# Side-chain swaps in an antibody Fv against a gp18 domain-containing protein

Target sequence: MTLKIYEVPVKNIPNQSLSVVVGGIGFDIELNTRLNEELYLSLKANGKSILNNRICRDRTPLISVEYLNVGNVNLAFFDTQGKQNPHYQALGTRYKLIFVER

Starting Fv: VH: QVQLQESGPGLVKPSETLSLTCTVSGGSISDNVLSWIRQPPGKGLEWIGYIENPENTNYNPSLKSRVTISVDTAKNQFSLNLNSVTAADTAVYYCAREYDGEEGNLRLLLNPEVWGQGTPVTVSS VL: DIVMTQSPLSLPVTPGEPASMSCRSSQSVVDYFFLIFLDWYLQKPGQSPQLLIYLGSNRASGVSDRFSGSGSGTNFTLKISRVEAEDVGVYYCMQNFEGTLTFGPGTKVDIK

Predicted starting complex, target first:
């Protein structure tokens, strides 16, 4: 109905899990940092896995268009200070996880 | 409803520091993106910088060496310091913030923003 | 540094008729997420700027549906479907793509 943009309260640690509600859908988010320090995201929507270890890149939508059945919702990381891919040490400050609800 | 009001001296001598304060009323300053913008007489708008928290500040590259923006959450205020001013720094100075709200444990971003009324500053001997 | 340009710089209008103005950025302000980091502001005579359009095409709260924003990449347009006397002022586009904010030079709208 109305465009809404949310910031997810991620912590600056290499691995974490948290849950949020967007557009009436319960999302379970898992962030994992691999040995090369790249950040990966897994996502469940109302308990159903819809993303499994998707690499996180700056301003790059994580839910592909093939999975639009989670409503008009998608998410991405934003570098607030440039175009760098997110790194765990600055999650929540420089690198923000953003949900967009259309 | 949230309101912003700029305060500070309207006249500053060349080479001195311009210091302005923006007071937020009708809402909390916490977890907001807080900006300073200026407008020289008869000219367009120029962004000076923003602060969200001490670790997330950005400044206009042309002003970066002279500008500091800070926040005082206890007073619900944020401030602008601009060092070594010249006549080119004469302008109306505005403060602004993005409206910030919450929905569950999520922070809403990019809501309609609020501007102060502006305060004229003249740099003159 | 993203440079913003606007045309025309001066736009005489007639009440009741449509009006259109453009904004161009020196590099794309649209991300792979298809968010458009381009806002439009109106500064009426003697007033602070007010937000009209955010993220390319979304009207701010309380803004008339006579205003519409469109465009993508580096080229953006603001349209007024039927000009009213209260629409007089300077219209600025602004980008906030990479953590720095840049305003265009403005389009001054006056009644003819």
């Amino acid at each position: 109905m109305t465009l809404k943009i949310y910031e997810v309260p991620v912590k600056n640690i290499p691995n974490q899990s948290l849950s949020v509600v967007v557009g009436g859908i319960g999302f379970d988010i898992e962030l994992n940092t691999r040995l090369n320090e790249e950040l990966y995201l897994s996502l469940k929507a109302n308990g159903k896995s819809i993303l499994n270890n998707r690499i996180c890149r700056d301003r790059t939508p994580l839910i592909s268009v093939e999975y639009l059945n989670v409503g008009n919702v998608n998410l991405a990381f934003f570098d607030t200070q440039g175009k760098q891919n997110p790194h765990y040490q600055a999650l929540g400050t420089r690198y923000k996880l953003i949900f967009v609800e259309r | 409803q949230v309101q912003l009001q700029e305060s500070g001296p309207g006249l500053v001598k060349p080479s001195e520091t311009l210091s302005l304060t923006c007071t937020v009323s009708g809402g909390s300053i916490s977890d907001n993106v807080l900006s300073w913008i200026r407008q020289p007489p008869g000219k367009g708008l120029e962004w000076i910088g923003y602060i969200e928290n001490p670790e997330n500040t950005n400044y206009n590259p042309s002003l970066k060496s002279r500008v500091t923006i800070s926040v005082d959450t206890a007073k619900n205020q944020f401030s602008l310091n601009l060092n070594s001013v010249t006549a080119a720094d004469t302008a109306v100075y505005y403060c602004a913030r993005e409206y910030d709200g919450e929905e569950g444990n999520l922070r809403l971003l990019l809501n309609p923003e609020v501007w102060g009324q502006g305060t004229p500053v003249t740099v003159s001997s | 540094d993203i440079v913003m340009t606007q045309s025309p710089l001066s736009l005489p209008v007639t009440p009741g008729e449509p009006a259109s103005m453009s904004c161009r950025s020196s590099q794309s302000v649209v991300d792979y997420f298809f968010l458009i980091f381009l806002d439009w502001y109106l500064q009426k005579p003697g007033q602070s700027p007010q937000l009209l359009i955010y993220l390319g095409s979304n009207r701010a709260s309380g803004v008339s549906d006579r205003f519409s924003g469109s465009g993508s990449g580096t080229n953006f347009t603001l349209k007024i479907s039927r000009v009213e006397a209260e629409d007089v002022g300077v219209y600025y586009c602004m980008q906030n793509f990479e953590g720095t904010l840049t305003f265009g030079p403005g389009t001054k709208v006056d009644i003819k």

The target is a cyanophage baseplate Pam3 plug gp18 domain-containing protein from Pasteurellaceae, or possibly one domain of it. The site includes strand residues Lys4 to Glu7, Ser19 to Val22, Phe78, Lys96 and Val100, along with loops bearing Thr60, Thr80 and Thr93.

Binder residues are marked HC (heavy chain) or LC (light chain), and unmarked residues belong to the target. Numbering runs sequentially along each chain. All structures and binding effects are predictions from modelled interfaces, not measurements. Each variant is built on and compared with the incumbent, the best design so far.

## LC Leu35→Tyr

This CDR-L1 swap leaves computed binding about level. The starting Fv has no reliable placement on the target. The tyrosine is modelled against Leu3, Val100 and Arg102, but the starting design remains the incumbent.

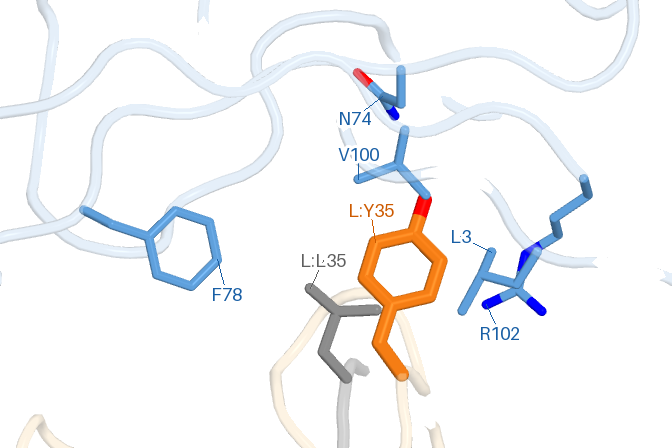
LC Leu35→Tyr near Leu3, Val100 and Arg102, with the old side chain gray, the new one orange and target residues blue. These views use one predicted model apiece and draw its polar contacts as dashes; the text follows the consensus of the predictions, so the two can differ.

## LC Tyr32→Arg

Arginine at this CDR-L1 position is predicted to boost binding greatly. The previously unsettled Fv now has a defined pose, with the arginine hydrogen bonding to Thr60. Its long, flexible donor side chain may suit this loop better than a rigid ring. The variant becomes the incumbent.

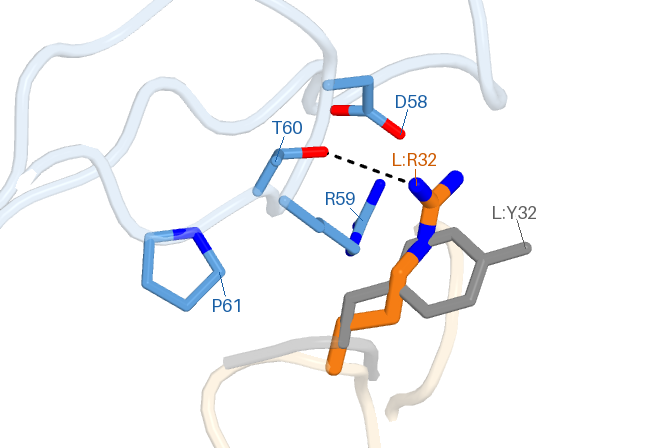
LC Tyr32→Arg beside Asp58, Arg59, Thr60 and Pro61.

## HC Leu108→Trp

With tryptophan here in CDR-H3, the design ranks worse. Leucine rests against Tyr6, whereas the indole lies against Phe78, Lys96 and Ile98, and CDR-H2 loses touch with Thr93. The extra bulk seems to shift the pose.

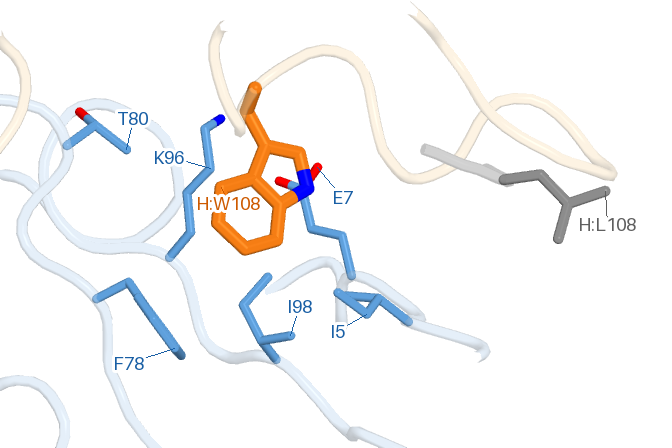
HC Leu108→Trp near Phe78, Lys96 and Ile98, with the old binder overlaid on the new pose.

## HC Glu55→Gly

Computed binding goes down with this CDR-H2 swap. Glutamate lies along Thr93 and Arg94, which glycine cannot reach. HC Asn56 and HC Asn58 also let go of Thr80, suggesting that the side chain helps seat the whole loop.

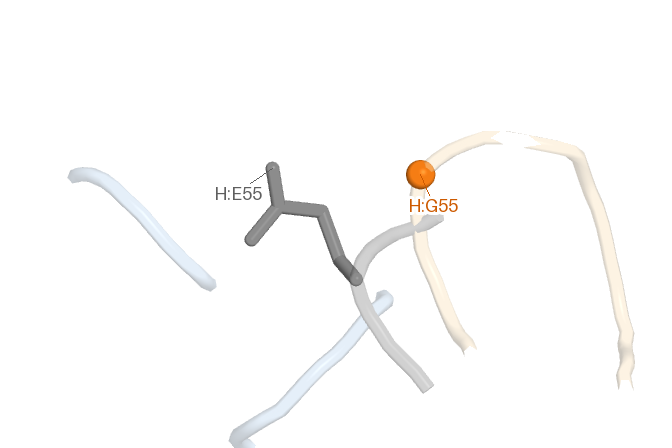
HC Glu55→Gly, with the old binder overlaid on the new pose and no target residue close enough to draw.

## HC Asn53→Val

The CDR-H2 valine variant ranks far worse. Asparagine sits against Thr93, but with valine the Fv cannot be placed reliably. A branched, nonpolar residue may disturb the loop's shape or suit this polar neighbor poorly.

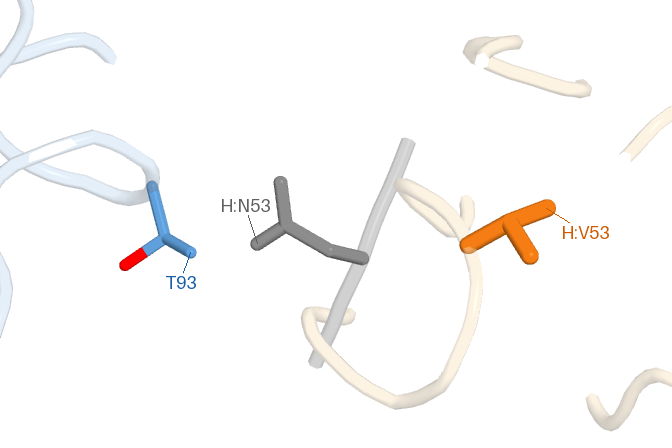
HC Asn53→Val beside Thr93.

## HC Leu106→Phe

This CDR-H3 swap is predicted to diminish binding. Leucine nestles among Tyr6, Val8 and Val20, while phenylalanine moves to Ile5 and Glu7, and several CDR-H2 contacts lapse. The flat ring probably fits that hydrophobic patch less well.

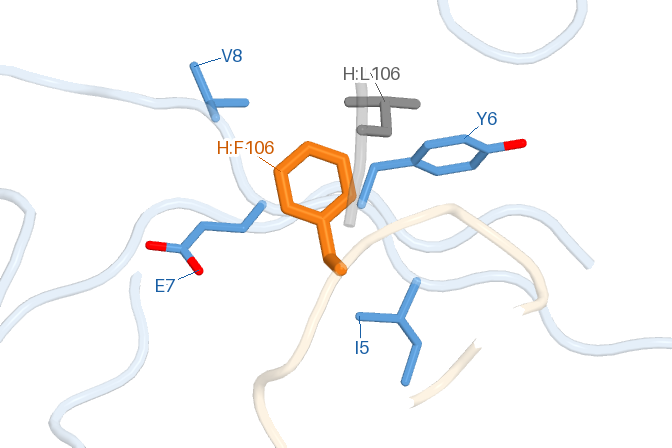
HC Leu106→Phe near Ile5, Tyr6, Glu7 and Val8, with the old binder overlaid on the new pose.

## HC Glu103→Ile and HC Leu109→Phe

Together these CDR-H3 swaps send computed binding sharply down. In the incumbent, the glutamate hydrogen bonds to Tyr6, and the leucine touches Ile5 and Glu7 while pairing its backbone with that of Ile5. The variant has no dependable pose, and either the lost acceptor or the added ring could be responsible.

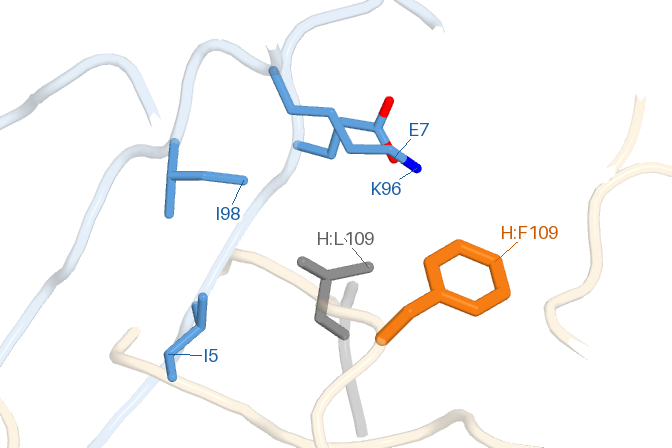
HC Leu109→Phe near Ile5, Glu7, Lys96 and Ile98, with the variant overlaid on the earlier pose.

## HC Gly101→Lys and HC Leu106→Ala

This CDR-H3 pair ranks far worse. The glycine makes no lasting contact, but the leucine covers Tyr6, Val8 and Val20, and the variant's placement is uncertain. Lost hydrophobic surface and lost glycine flexibility are both plausible causes.

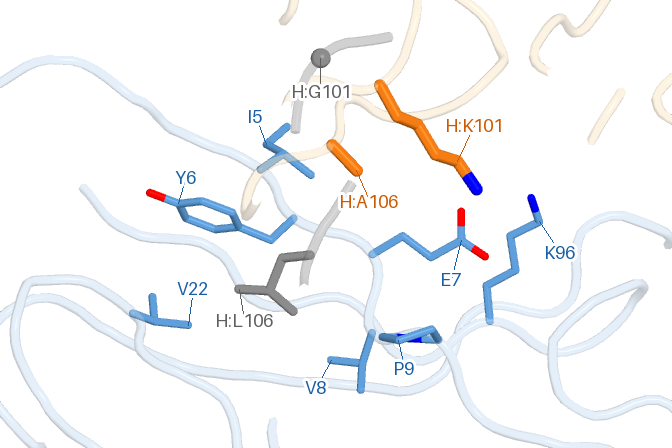
HC Gly101→Lys and HC Leu106→Ala near Tyr6, Val8 and Lys96, with the variant overlaid on the earlier pose.

## LC Phe34→His and LC Leu35→Ser

These CDR-L1 swaps are predicted to diminish binding greatly. The phenylalanine only grazes Arg102, while the leucine meets Phe78 and Val100. No trustworthy pose survives, perhaps because serine is too small and polar for that surface, although the histidine may contribute.

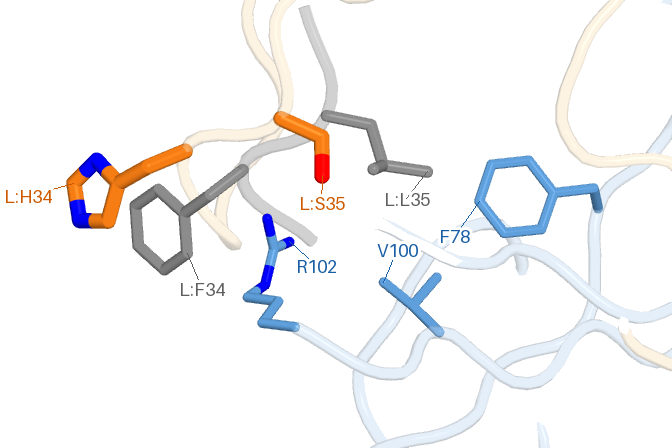
LC Phe34→His and LC Leu35→Ser near Phe78, Val100 and Arg102, with the variant overlaid on the earlier pose.

## HC Asn105→Gly and HC Leu106→Ala

Computed binding goes down steeply when these CDR-H3 neighbors are trimmed. The swaps remove both the amide that hydrogen bonds to the Ser19 backbone and the leucine's hydrophobic reach. The Fv no longer docks convincingly, and the two effects cannot be separated.

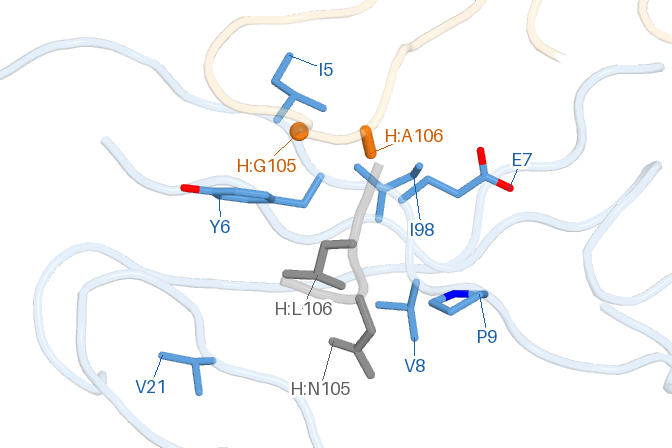
HC Asn105→Gly and HC Leu106→Ala near Tyr6, Val8 and Val21, with the variant overlaid on the earlier pose.

## LC Phe33→Leu and LC Phe37→Trp

With both CDR-L1 swaps, the design ranks better. The leucine keeps the old ring's contacts with Pro61, Asn74 and Ala76 and the backbone hydrogen bond to Arg102, trading Leu75 and Val100 for Phe78. The tryptophan only brushes Phe78, where its predecessor sat firmly.

LC Arg32 gains Pro61 and a hydrogen bond to the Arg59 backbone, so the loop may be settling more snugly. Neither swap can take sole credit, and both enter the incumbent.

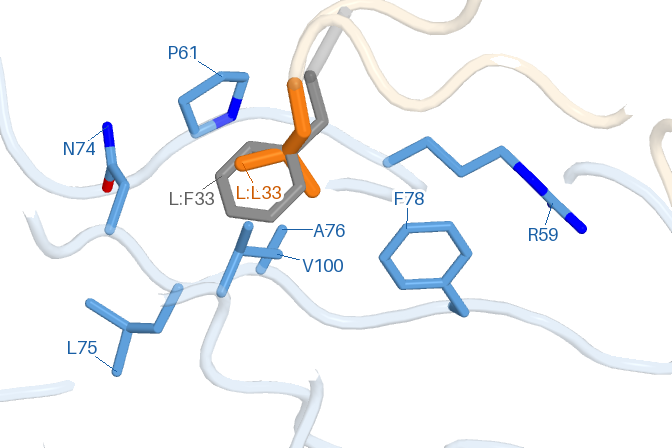
LC Phe33→Leu among Pro61, Asn74, Ala76 and Phe78.

## HC Glu103→Met and HC Asn105→Met

Two methionines in CDR-H3 are predicted to diminish binding severely. The first still touches Lys4 and Tyr6, but lacks glutamate's salt bridge to the former and hydrogen bond to the latter. The second loses the Ser19 backbone bond and just skims Ile5. Nonpolar contact appears a poor substitute for these polar links.

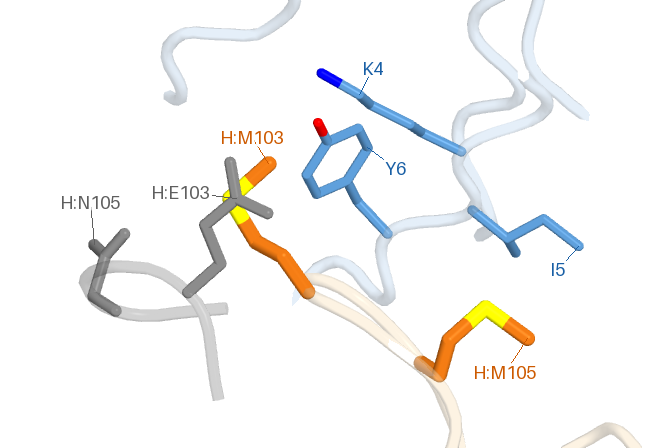
HC Glu103→Met and HC Asn105→Met near Lys4, Ile5 and Tyr6, with the old binder overlaid on the new pose.

## LC Leu35→Val

Computed binding goes up with this CDR-L1 swap. Valine touches Leu3, Ile5 and Val100, just as leucine does. Its shorter side chain may let neighbors draw closer, since LC Leu33 reaches Leu75, LC Trp37 reaches Ile5 and LC Asn58 reaches Thr2. Although the HC Glu103 salt bridge to Lys4 and a hydrogen bond to Gln81 are lost, this variant takes over as incumbent.

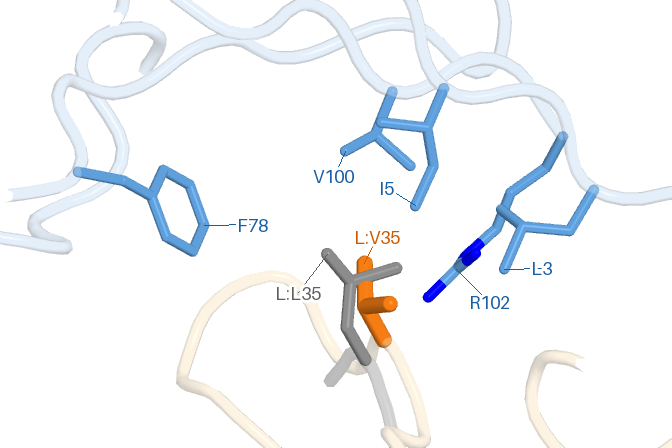
LC Leu35→Val among Leu3, Ile5 and Val100.

## HC Glu103→Lys and LC Phe34→Gly

Swapping these CDR-H3 and CDR-L1 residues yields a variant that ranks far worse. Lysine loses glutamate's hydrogen bond to Tyr6, and with glycine the backbone bond to Arg102 disappears. A positive charge near Lys4 and a looser CDR-L1 could each contribute.

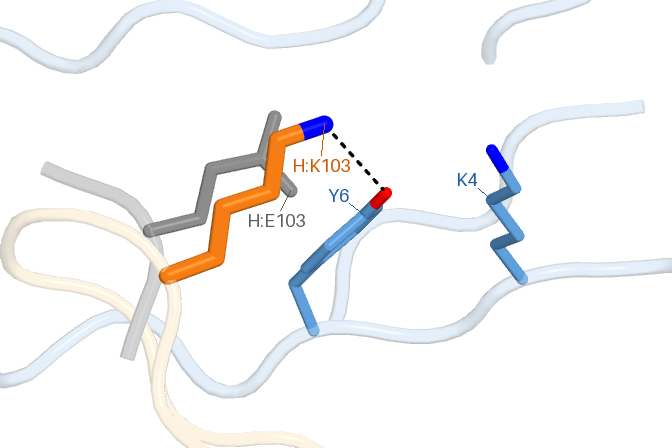
HC Glu103→Lys beside Lys4 and Tyr6.

## HC Leu34→Tyr

Tyrosine here in CDR-H1 is predicted to diminish binding greatly. Neither residue keeps contact with the target, so direct interactions do not explain the result. CDR-H2 loses contacts with Thr80 and Arg94, hinting that the larger ring displaces that loop.

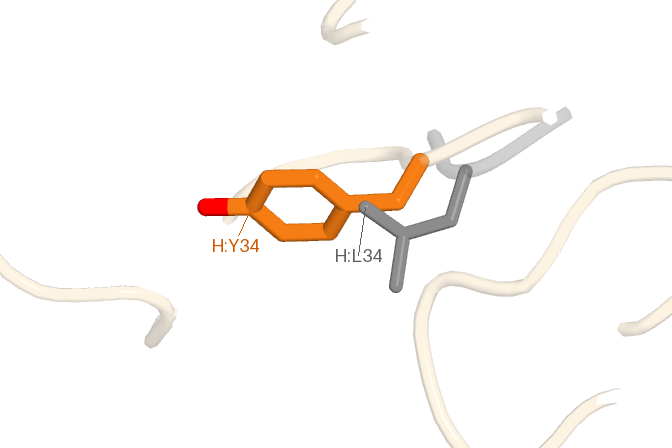
HC Leu34→Tyr, with no target residue close enough to draw.

## HC Pro54→Lys and HC Leu106→Ala

Computed binding goes down heavily with this pair. The CDR-H2 position stays clear of the target as either proline or lysine, while the CDR-H3 alanine keeps Tyr6 but misses Val8 and Val20. CDR-H2 contacts with Thr93 and Arg94 also vanish, which could reflect either swap.

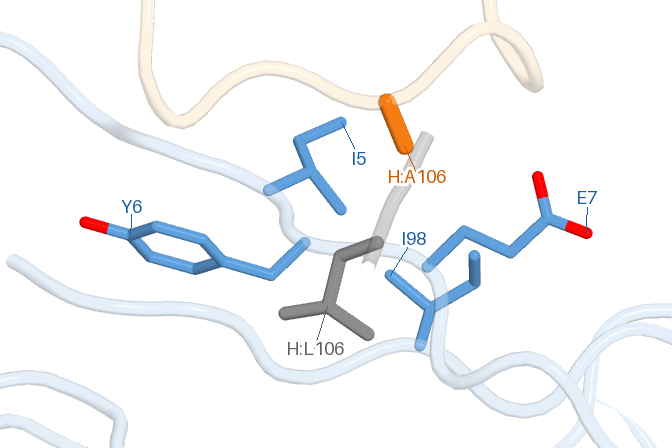
HC Leu106→Ala near Ile5, Tyr6 and Glu7, with the old binder overlaid on the new pose.

## HC Pro112→Met

This CDR-H3 variant ranks about the same as the incumbent. Neither side chain engages the target. The salt bridge between HC Glu103 and Lys4 returns without clear benefit, and the swap is not kept.

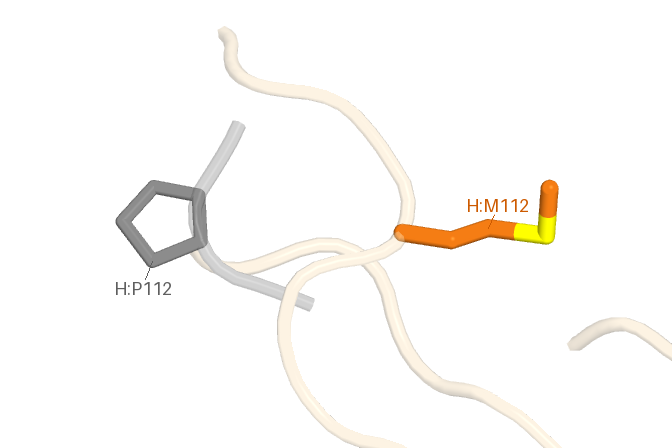
HC Pro112→Met, with the old binder overlaid on the new pose and no target residue close enough to draw.

## HC Leu106→Ala and HC Pro112→Met

Combined, these CDR-H3 swaps rank far worse. The alanine leaves Tyr6, Val8 and Val20 for Ile5 and Glu7, pairing with the Ile5 backbone, and the methionine stays away from the target. Because HC Pro112→Met alone changes little, losing the leucine is the likely cause.

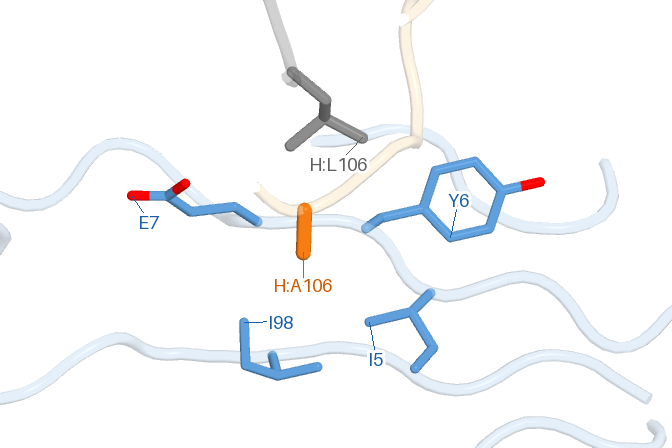
HC Leu106→Ala near Ile5, Tyr6 and Glu7, with the old binder overlaid on the new pose.

## The resulting design

The best design carries LC Tyr32→Arg, LC Phe33→Leu, LC Leu35→Val and LC Phe37→Trp, all in CDR-L1. It ranks far better than the start and has a confidently predicted interface.

Final Fv: VH: QVQLQESGPGLVKPSETLSLTCTVSGGSISDNVLSWIRQPPGKGLEWIGYIENPENTNYNPSLKSRVTISVDTAKNQFSLNLNSVTAADTAVYYCAREYDGEEGNLRLLLNPEVWGQGTPVTVSS VL: DIVMTQSPLSLPVTPGEPASMSCRSSQSVVDRLFVIWLDWYLQKPGQSPQLLIYLGSNRASGVSDRFSGSGSGTNFTLKISRVEAEDVGVYYCMQNFEGTLTFGPGTKVDIK

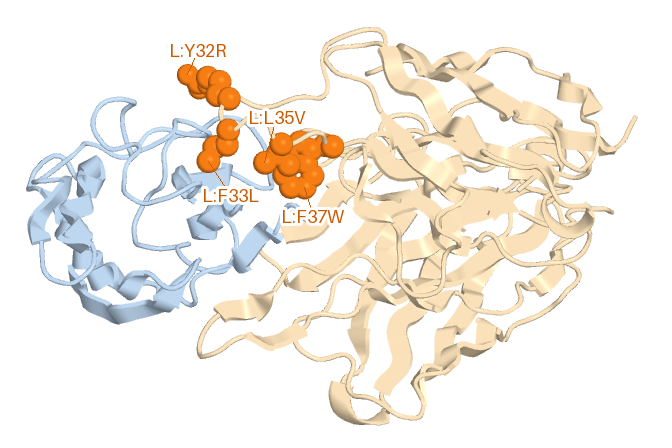
The final complex, with the target pale blue, the binder pale orange and side chains that differ from the start shown as orange spheres.

## What this target wants from a binder

In CDR-L1, the predictions favor LC Arg32 hydrogen bonding to Thr60 and compact LC Val35 against Leu3, Ile5 and Val100. LC Leu33, lying between Pro61 and Phe78, and LC Trp37, beside Ile5, are supported as a pair.

In CDR-H3, they favor leucines at HC 106, against Tyr6, Val8 and Val20, and at HC 108, against Lys4 and Tyr6. HC Arg107 and HC Leu109 pair their backbones with the target strand at Glu7 and Ile5, and the arginine adds a salt bridge to Glu7. Hydrogen bonding side chains appear useful at HC Glu103 and HC Asn105, though both are tested only in double swaps.

In CDR-H2, they favor keeping polar HC Asn53 and HC Glu55 against the Thr93 loop, with HC Asn56 and HC Asn58 hydrogen bonding to Thr80.

The predictions argue against aromatic replacements at HC 106 or HC 108, shrinking HC Leu106, and stripping these polar side chains. They also disfavor tyrosine at HC 34, even though that position does not engage the target.